# Mutating an antibody Fv against a PepSY domain-containing protein

The target was a PepSY domain-containing protein from Hyphomicrobiales.

Target sequence: MRVITSTAILVLSTLPALADRAVTEDERAKLVAAAQAEGCSGGKFEMDEDDQQFEVDDAVCADGKKYDLKFDMQMKLKRKNLD

Starting Fv, numbered sequentially along each chain: VH: QVQLVQSGAEVKKPGSSVKVSCKASGGTSDFYYIGWVRQAPGQGLEWVGSVFFFTDRTNYARKFQGRVTITADKSSNIAYMELTSLRFEDTAVYYCARSQLNFDYEDSIFRLDGNQVWGQGTTVTVSS VL: QSALTQPPSASGSPGQSVTISCTGTYNDIGRYNYVSWYQQHAGKVPKLMIFEVSKRPSGVPDRFSGSKSGNTASLTVSGLQAEDEADYYCSSGTYNPGTLVFGGGTKLTVL

Predicted structure:
Amino acid sequence: MRVITSTAILVLSTLPALADRAVTEDERAKLVAAAQAEGCSGGKFEMDEDDQQFEVDDAVCADGKKYDLKFDMQMKLKRKNLD
Amino acid sequence: QVQLVQSGAEVKKPGSSVKVSCKASGGTSDFYYIGWVRQAPGQGLEWVGSVFFFTDRTNYARKFQGRVTITADKSSNIAYMELTSLRFEDTAVYYCARSQLNFDYEDSIFRLDGNQVWGQGTTVTVSS
Amino acid sequence: QSALTQPPSASGSPGQSVTISCTGTYNDIGRYNYVSWYQQHAGKVPKLMIFEVSKRPSGVPDRFSGSKSGNTASLTVSGLQAEDEADYYCSSGTYNPGTLVFGGGTKLTVL
């Protein structure tokens, strides 16, 4: 029996759920370009580590309404939902 | 200095398809549109569609929806325009044009920078 | 999508000014600032002369100017020269991003 695993298990058992992270400056520029191609601007940019996707929350689009946008790692639009 | 080189002239029969290529060289940025514009003999310019090279987002003129497919190959910097169900009226010179975008740090948006390059044109002739 | 309306021809003498109009709808011209102007000499590829209503690409002389009022955009060529004889096309982006529509073209003759 390896007792040292108890401490390692406690560390592993306390691993936080993956959460959204801030985007880098390079990722931000790419997301601005991708959102503009969809007619949208502004909003908050995040990376969802669990879903491996980029999120643009509260983007204002051509109809003047706010949308939440989701892009894949290749910056292709996955979803556009009305906020 | 960006250059656009298009594939060579095509002679096609009605009902067939044509695929024209447009290779960009000399650029370092993927933040550009490739637009496709045609000009029938003695006629004006007509927009066919575009692709945003960075995201592969495409847009087509309503007249061509269902018959045109525009694609982009980022690894080779080649755009393609394929037009199907060819008619005599599709006889034209087909141009590709690149419209460059740059990031505006003050407004945090991409803007056209006025740098636009045209390919030499590809003549497509549809005849029996 | 609506075609933009241009006069089929325009003319002027060397040194004069000529203005070419481009009329569309509110959604084609009035609402957004995406008007461009192209010059095409016979047998040549088009060249961008004006973008975003009034901006000149690098290398375009300042005697080419663009403006817009309501649903009508205008290209003004001042100090007219023989080499300005060409076809001129307006274009505009529509309310759908990445889309475009052209005018029918204007043949400019320098007399």

All structures and binding outcomes described here were computed by a model, and none was measured.

## Trial 1: VL p.Arg31Tyr

VL Arg31, in CDR-L1, only grazed target Ala62. By the model's reckoning, the tyrosine variant was about as good a binder as the starting design, which remained the incumbent, or best design so far.

Tyr31 found no lasting contact. VL Asn96 gained a hydrogen bond to the backbone of target Ala37, while VL Pro97 left target Gly39. Position 31 was probably too peripheral to matter much.

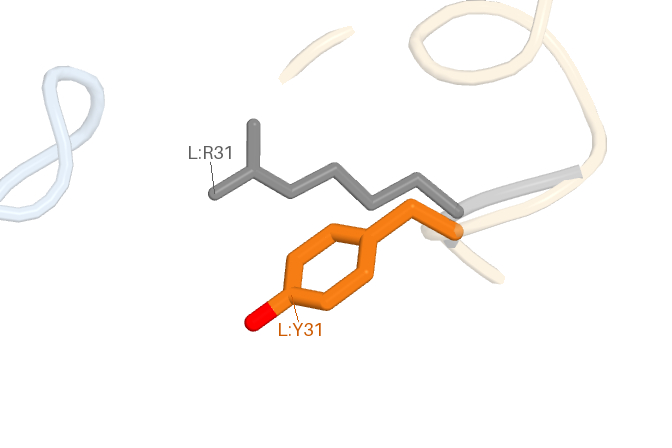
VL p.Arg31Tyr, with the old binder laid onto the new pose, the old side chain gray and the new one orange; target residues, blue in these close-ups, are too distant to appear. Throughout, dashed lines are the polar contacts of just the one model drawn; the text goes by what most predictions agree on, which may be fewer bonds.

## Trial 2: VH p.Ser108Asp

VH Ser108, in CDR-H3, brushed target Val32. After p.Ser108Asp, the binder was predicted to hold the target more tightly, and the variant became the incumbent.

Asp108 formed a salt bridge with Arg28 on the target's helix. The likely benefit was that a nearly idle residue now offered a negative charge to a positive neighbor.

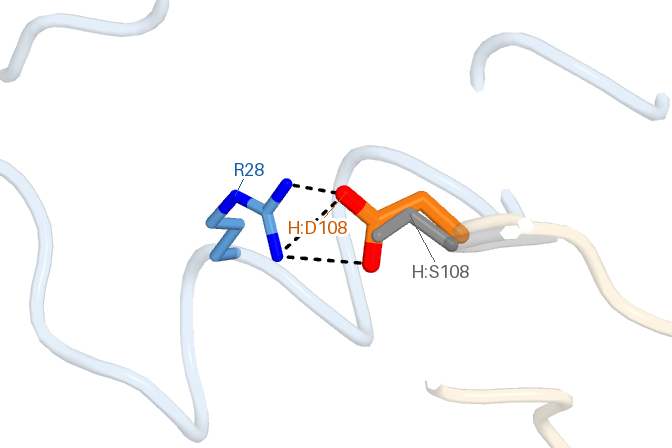
VH p.Ser108Asp beside target Arg28.

## Trial 3: VH p.Phe103Tyr

VH Phe103, also in CDR-H3, rested against target Val32. What p.Phe103Tyr did was boost predicted binding, and it was carried forward.

Tyr103 kept Val32 and also reached target Ala29, while VL Tyr95 gained a backbone hydrogen bond to target Gln36. Tyrosine preserves the aromatic ring and adds a hydroxyl, which plausibly suited a hydrophobic patch bordered by the charged Arg28.

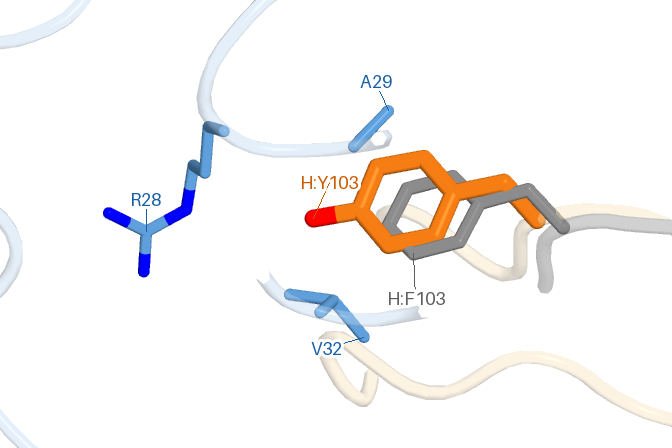
VH p.Phe103Tyr with target Arg28, Ala29 and Val32.

## Trial 4: VH p.Phe110Ile

VH Phe110, in CDR-H3, covered target Ala29, Val32 and Ala33 and made a backbone hydrogen bond to Gln36. For the isoleucine variant, the computed result was a loss of binding relative to the incumbent, so phenylalanine stayed.

Ile110 kept the hydrogen bond and touched Val32, Ala33 and Gln36, but not Ala29. VH Phe52 lost target Ala37, and VH Phe54 lost target Met75. Isoleucine is β-branched, meaning that it forks right beside the backbone, and that shape may have seated the binder less well.

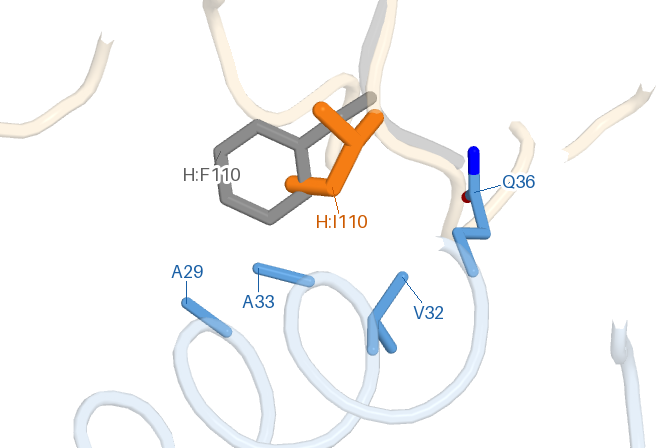
VH p.Phe110Ile with target Ala29, Val32, Ala33 and Gln36.

## Trial 5: VH p.Phe52Leu

VH Phe52, in CDR-H2, lay across target Ala33 and Ala37. Predicted affinity after p.Phe52Leu was sharply reduced, and the incumbent stood.

The model could not place the variant reliably, so no new contacts could be read. Alanines one turn apart leave a fairly flat helix surface, which a flat ring probably covered better than leucine could.

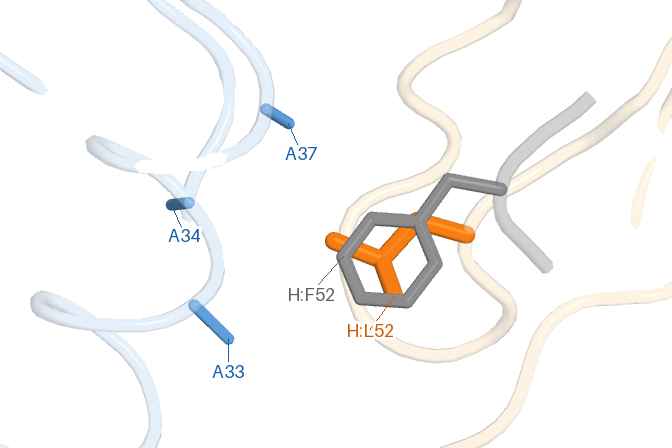
VH p.Phe52Leu with target Ala33, Ala34 and Ala37.

## Trial 6: VH p.Phe110Val

Valine next replaced VH Phe110, the ring over target Ala29, Val32 and Ala33. The model pointed to a probable impairment, and the mutation was dropped.

Val110 touched Ala33 and Gln36 and retained the backbone hydrogen bond, but reached neither Ala29 nor Val32. VH Phe54 also lost target Ala33. As with isoleucine, a short, β-branched side chain seemed to fill this site poorly.

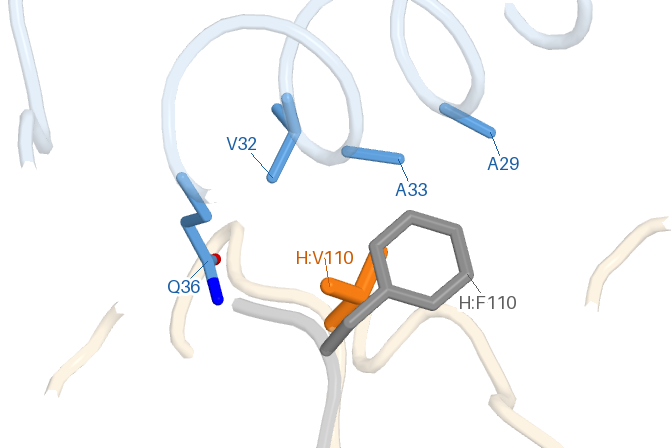
VH p.Phe110Val with target Ala29, Val32, Ala33 and Gln36.

## Trial 7: VH p.Tyr103Leu

VH Tyr103 sat against target Ala29 and Val32. By the model's reckoning, the leucine variant was a much weaker binder than the incumbent, and it was discarded.

No trustworthy bound arrangement emerged. Since both phenylalanine and tyrosine had been accommodated, the position probably needed an aromatic ring's breadth as well as its hydrophobicity.

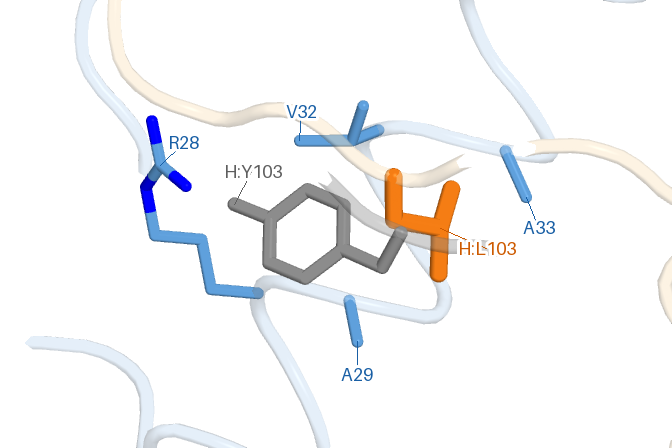
VH p.Tyr103Leu with target Arg28, Ala29, Val32 and Ala33.

## Trial 8: VH p.Tyr33Leu

VH Tyr33, in CDR-H1, made only glancing contact with target Ala37. After p.Tyr33Leu, the binder was expected to hold on far more loosely than the incumbent, which was retained.

Leu33 had no consistent target contact. VH Tyr103 gained a hydrogen bond to target Arg28, but VH Phe31 and Phe52 both lost target Ala33, and VH Phe54 lost target Met75. Tyr33 may have braced these neighboring rings, showing how a residue could matter while hardly meeting the target.

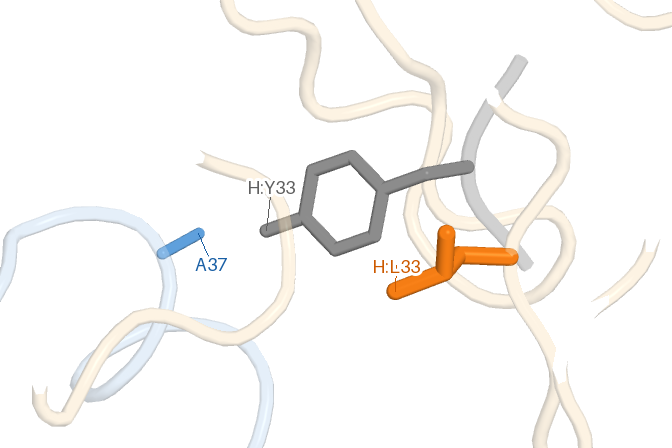
VH p.Tyr33Leu near target Ala37.

## Trial 9: VH p.Phe54Leu

VH Phe54, in CDR-H2, touched target Lys30, Ala33 and Met75. The mutation boosted predicted binding, making this variant the new incumbent.

Leu54 kept only Lys30. VH Tyr103 also lost target Ala29, and VL Tyr95 lost its hydrogen bond to target Gln36. These contacts did not explain the gain, although leucine may have fitted more comfortably between the target's helix and its Met75 loop.

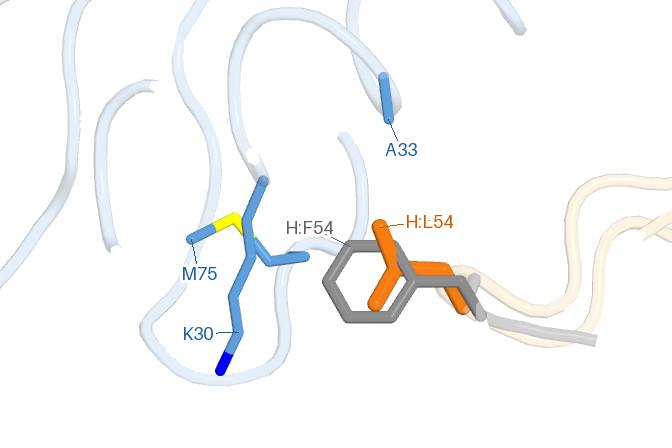
VH p.Phe54Leu with target Lys30, Ala33 and Met75.

## Trial 10: VH p.Phe52Trp

Tryptophan replaced VH Phe52, which spanned target Ala33 and Ala37. The computed result for binding was a large loss relative to the incumbent, and phenylalanine was kept.

Trp52 touched Ala33 and Gln36 but no longer Ala37, and VH Thr55 lost target Met75. Aromatic character alone was apparently insufficient, as the larger double ring seemed unable to sit where phenylalanine had.

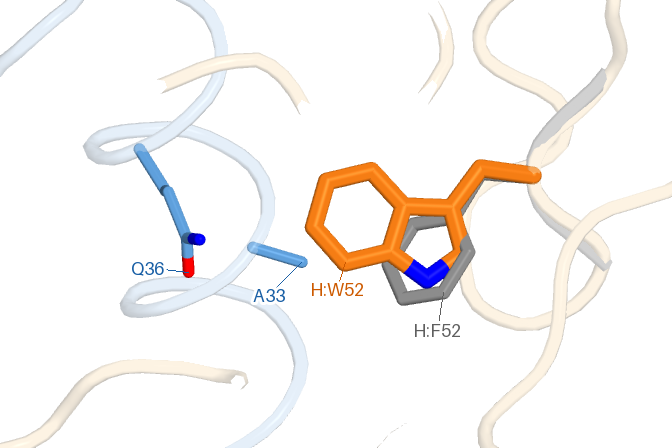
VH p.Phe52Trp with target Ala33 and Gln36, the old binder laid onto the new pose.

## Trial 11: VH p.Thr55Ser

VH Thr55, in CDR-H2, nestled against target Ala34 and Met75. Predicted affinity after p.Thr55Ser improved, and the variant took over as incumbent.

Ser55 preserved both contacts, and VH Leu54 now reached Met75 too. Serine keeps threonine's hydroxyl but lacks its methyl group, so it may have let the loop settle closer to the methionine.

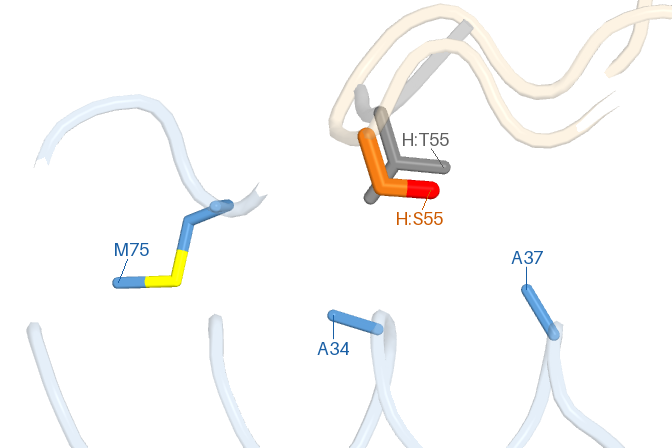
VH p.Thr55Ser with target Ala34, Ala37 and Met75.

## Trial 12: VH p.Phe52Val

VH Phe52, still lying over target Ala33 and Ala37, was changed to valine. The prediction was a probable, severe impairment, and the incumbent was unchanged.

The model found no dependable placement for this variant. Valine was presumably too small to span the two alanines, consistent with a site that closely matched phenylalanine's size and shape.

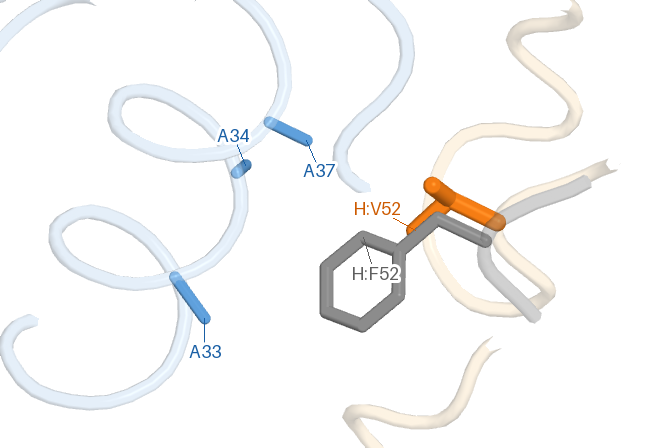
VH p.Phe52Val with target Ala33, Ala34 and Ala37, the variant laid onto the earlier design's pose.

## Trial 13: VH p.Tyr103Asn

In the current incumbent, VH Tyr103 formed a hydrogen bond with target Arg28. By the model's reckoning, the asparagine variant was a far weaker binder, so tyrosine remained.

Asn103 made no stable target contact, and VL Tyr95 lost its contact with target Ala62. Asparagine can form hydrogen bonds but is much shorter. Taken with the leucine result, this suggested that neither polarity nor hydrophobicity could replace the ring's reach.

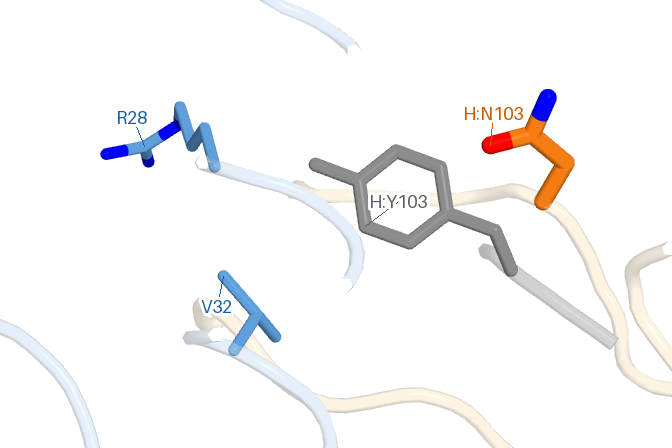
VH p.Tyr103Asn with target Arg28 and Val32.

## Trial 14: VH p.Asp108Asn

VH Asp108 was paired with target Arg28 in a salt bridge. After p.Asp108Asn, the modelled binder held on more loosely than the incumbent, and aspartate was retained.

Asn108 merely skimmed target Val32, as serine had. Because asparagine is nearly aspartate's size but neutral, this comparison pointed to charge as the source of aspartate's advantage.

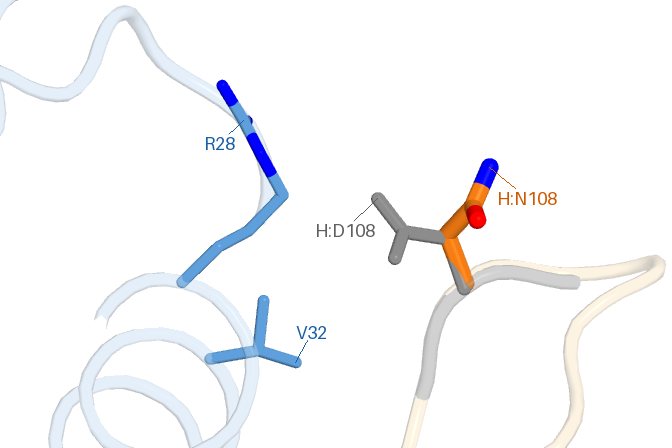
VH p.Asp108Asn with target Arg28 and Val32.

## Trial 15: VH p.Phe52Trp

Tryptophan was tried again at VH Phe52, over target Ala33 and Ala37, now with VH Ser55 nearby. It greatly reduced predicted binding and was not adopted.

Trp52 again traded Ala37 for Gln36. VH Tyr103 gained target Val32 and VH Ile109 gained target Gln36, but these additions did not compensate. The smaller neighbor evidently had not relieved the poor fit.

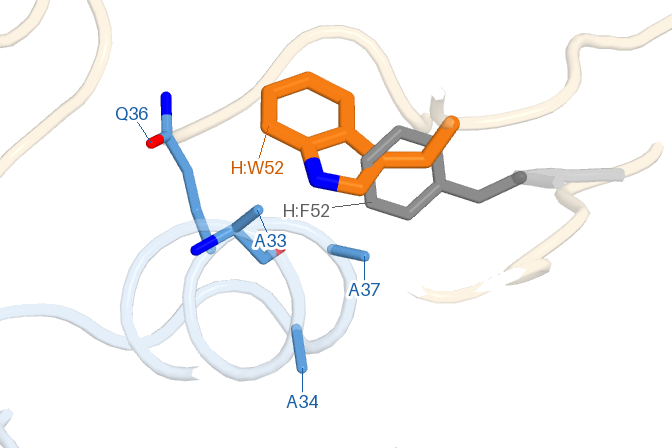
VH p.Phe52Trp with target Ala33, Ala34, Gln36 and Ala37.

## Trial 16: VH p.Phe110Met

VH Phe110 still covered target Ala29, Val32 and Ala33, with its backbone bonded to Gln36. For the methionine variant, computed binding was roughly at parity with the incumbent, which kept its place.

Met110 touched Val32, Ala33 and Gln36 and preserved the hydrogen bond. VH Tyr103 picked up target Ala29 and Val32, while VH Ser55 lost target Ala34 and VH Asp56 packed less closely against target Lys76. Isoleucine had touched the same residues and fared worse, so methionine's long, unbranched, flexible shape probably made the difference.

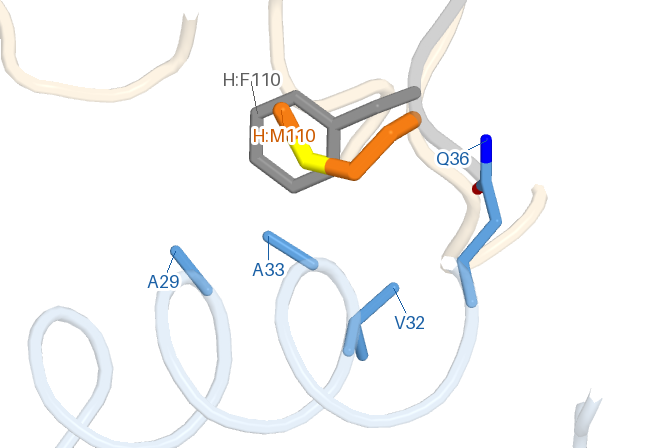
VH p.Phe110Met with target Ala29, Val32, Ala33 and Gln36.

## Trial 17: VH p.Leu54Ile

VH Leu54 leaned on target Lys30 and Met75. Predicted affinity after p.Leu54Ile was greatly reduced, and leucine stayed.

Ile54 kept only Lys30. That alone could not explain the drop, since leucine had been favored even before it reached Met75. Unlike leucine and phenylalanine, isoleucine is β-branched, which may have strained this part of CDR-H2.

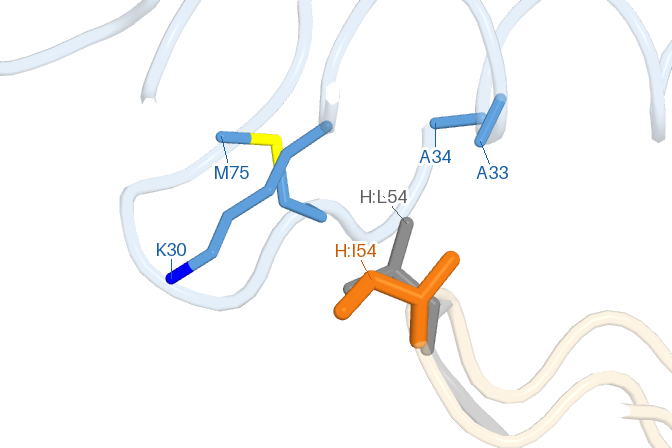
VH p.Leu54Ile with target Lys30, Ala33, Ala34 and Met75.

## The resulting design

The best design was the incumbent from trial 11, carrying VH p.Phe54Leu + p.Thr55Ser + p.Phe103Tyr + p.Ser108Asp and an unchanged VL. It was predicted to bind far better than the starting Fv, with a confidently modelled interface.

Final sequence: VH: QVQLVQSGAEVKKPGSSVKVSCKASGGTSDFYYIGWVRQAPGQGLEWVGSVFFLSDRTNYARKFQGRVTITADKSSNIAYMELTSLRFEDTAVYYCARSQLNYDYEDDIFRLDGNQVWGQGTTVTVSS VL: QSALTQPPSASGSPGQSVTISCTGTYNDIGRYNYVSWYQQHAGKVPKLMIFEVSKRPSGVPDRFSGSKSGNTASLTVSGLQAEDEADYYCSSGTYNPGTLVFGGGTKLTVL

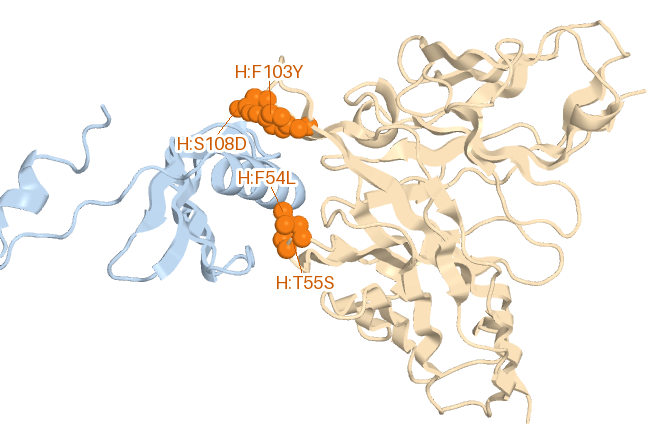
The whole final complex, with the target pale blue, the binder pale orange and the side chains that differ from the start shown as orange spheres.

## What the predictions favored

The predictions favored hydrophobic cover for the target's alanine-rich helix, with complementary charges around it. VH Phe52, over target Ala33 and Ala37, accepted none of the smaller or larger replacements tried. VH 110, over target Val32 and Ala33, suited phenylalanine or methionine. VH 103 favored an aromatic ring, preferably tyrosine, near a negative charge at VH 108 for target Arg28. Beside target Met75, leucine at VH 54 and the small serine at VH 55 did best.

VH Phe31 also covered the helix, and VH Asp56 and Arg57 formed salt bridges with target Lys76 and Glu38, respectively, though none of these was mutated. VL Arg31, Tyr95 and Asn96 added contacts around target Ala62 and Ala37.

The predictions argued against β-branched residues at VH 54, 55 and 110, against neutralizing VH Asp108, and against giving up the rings at VH 52 and 103. They also warned against trimming VH Tyr33, which hardly touched the target but appeared to support the residues that did.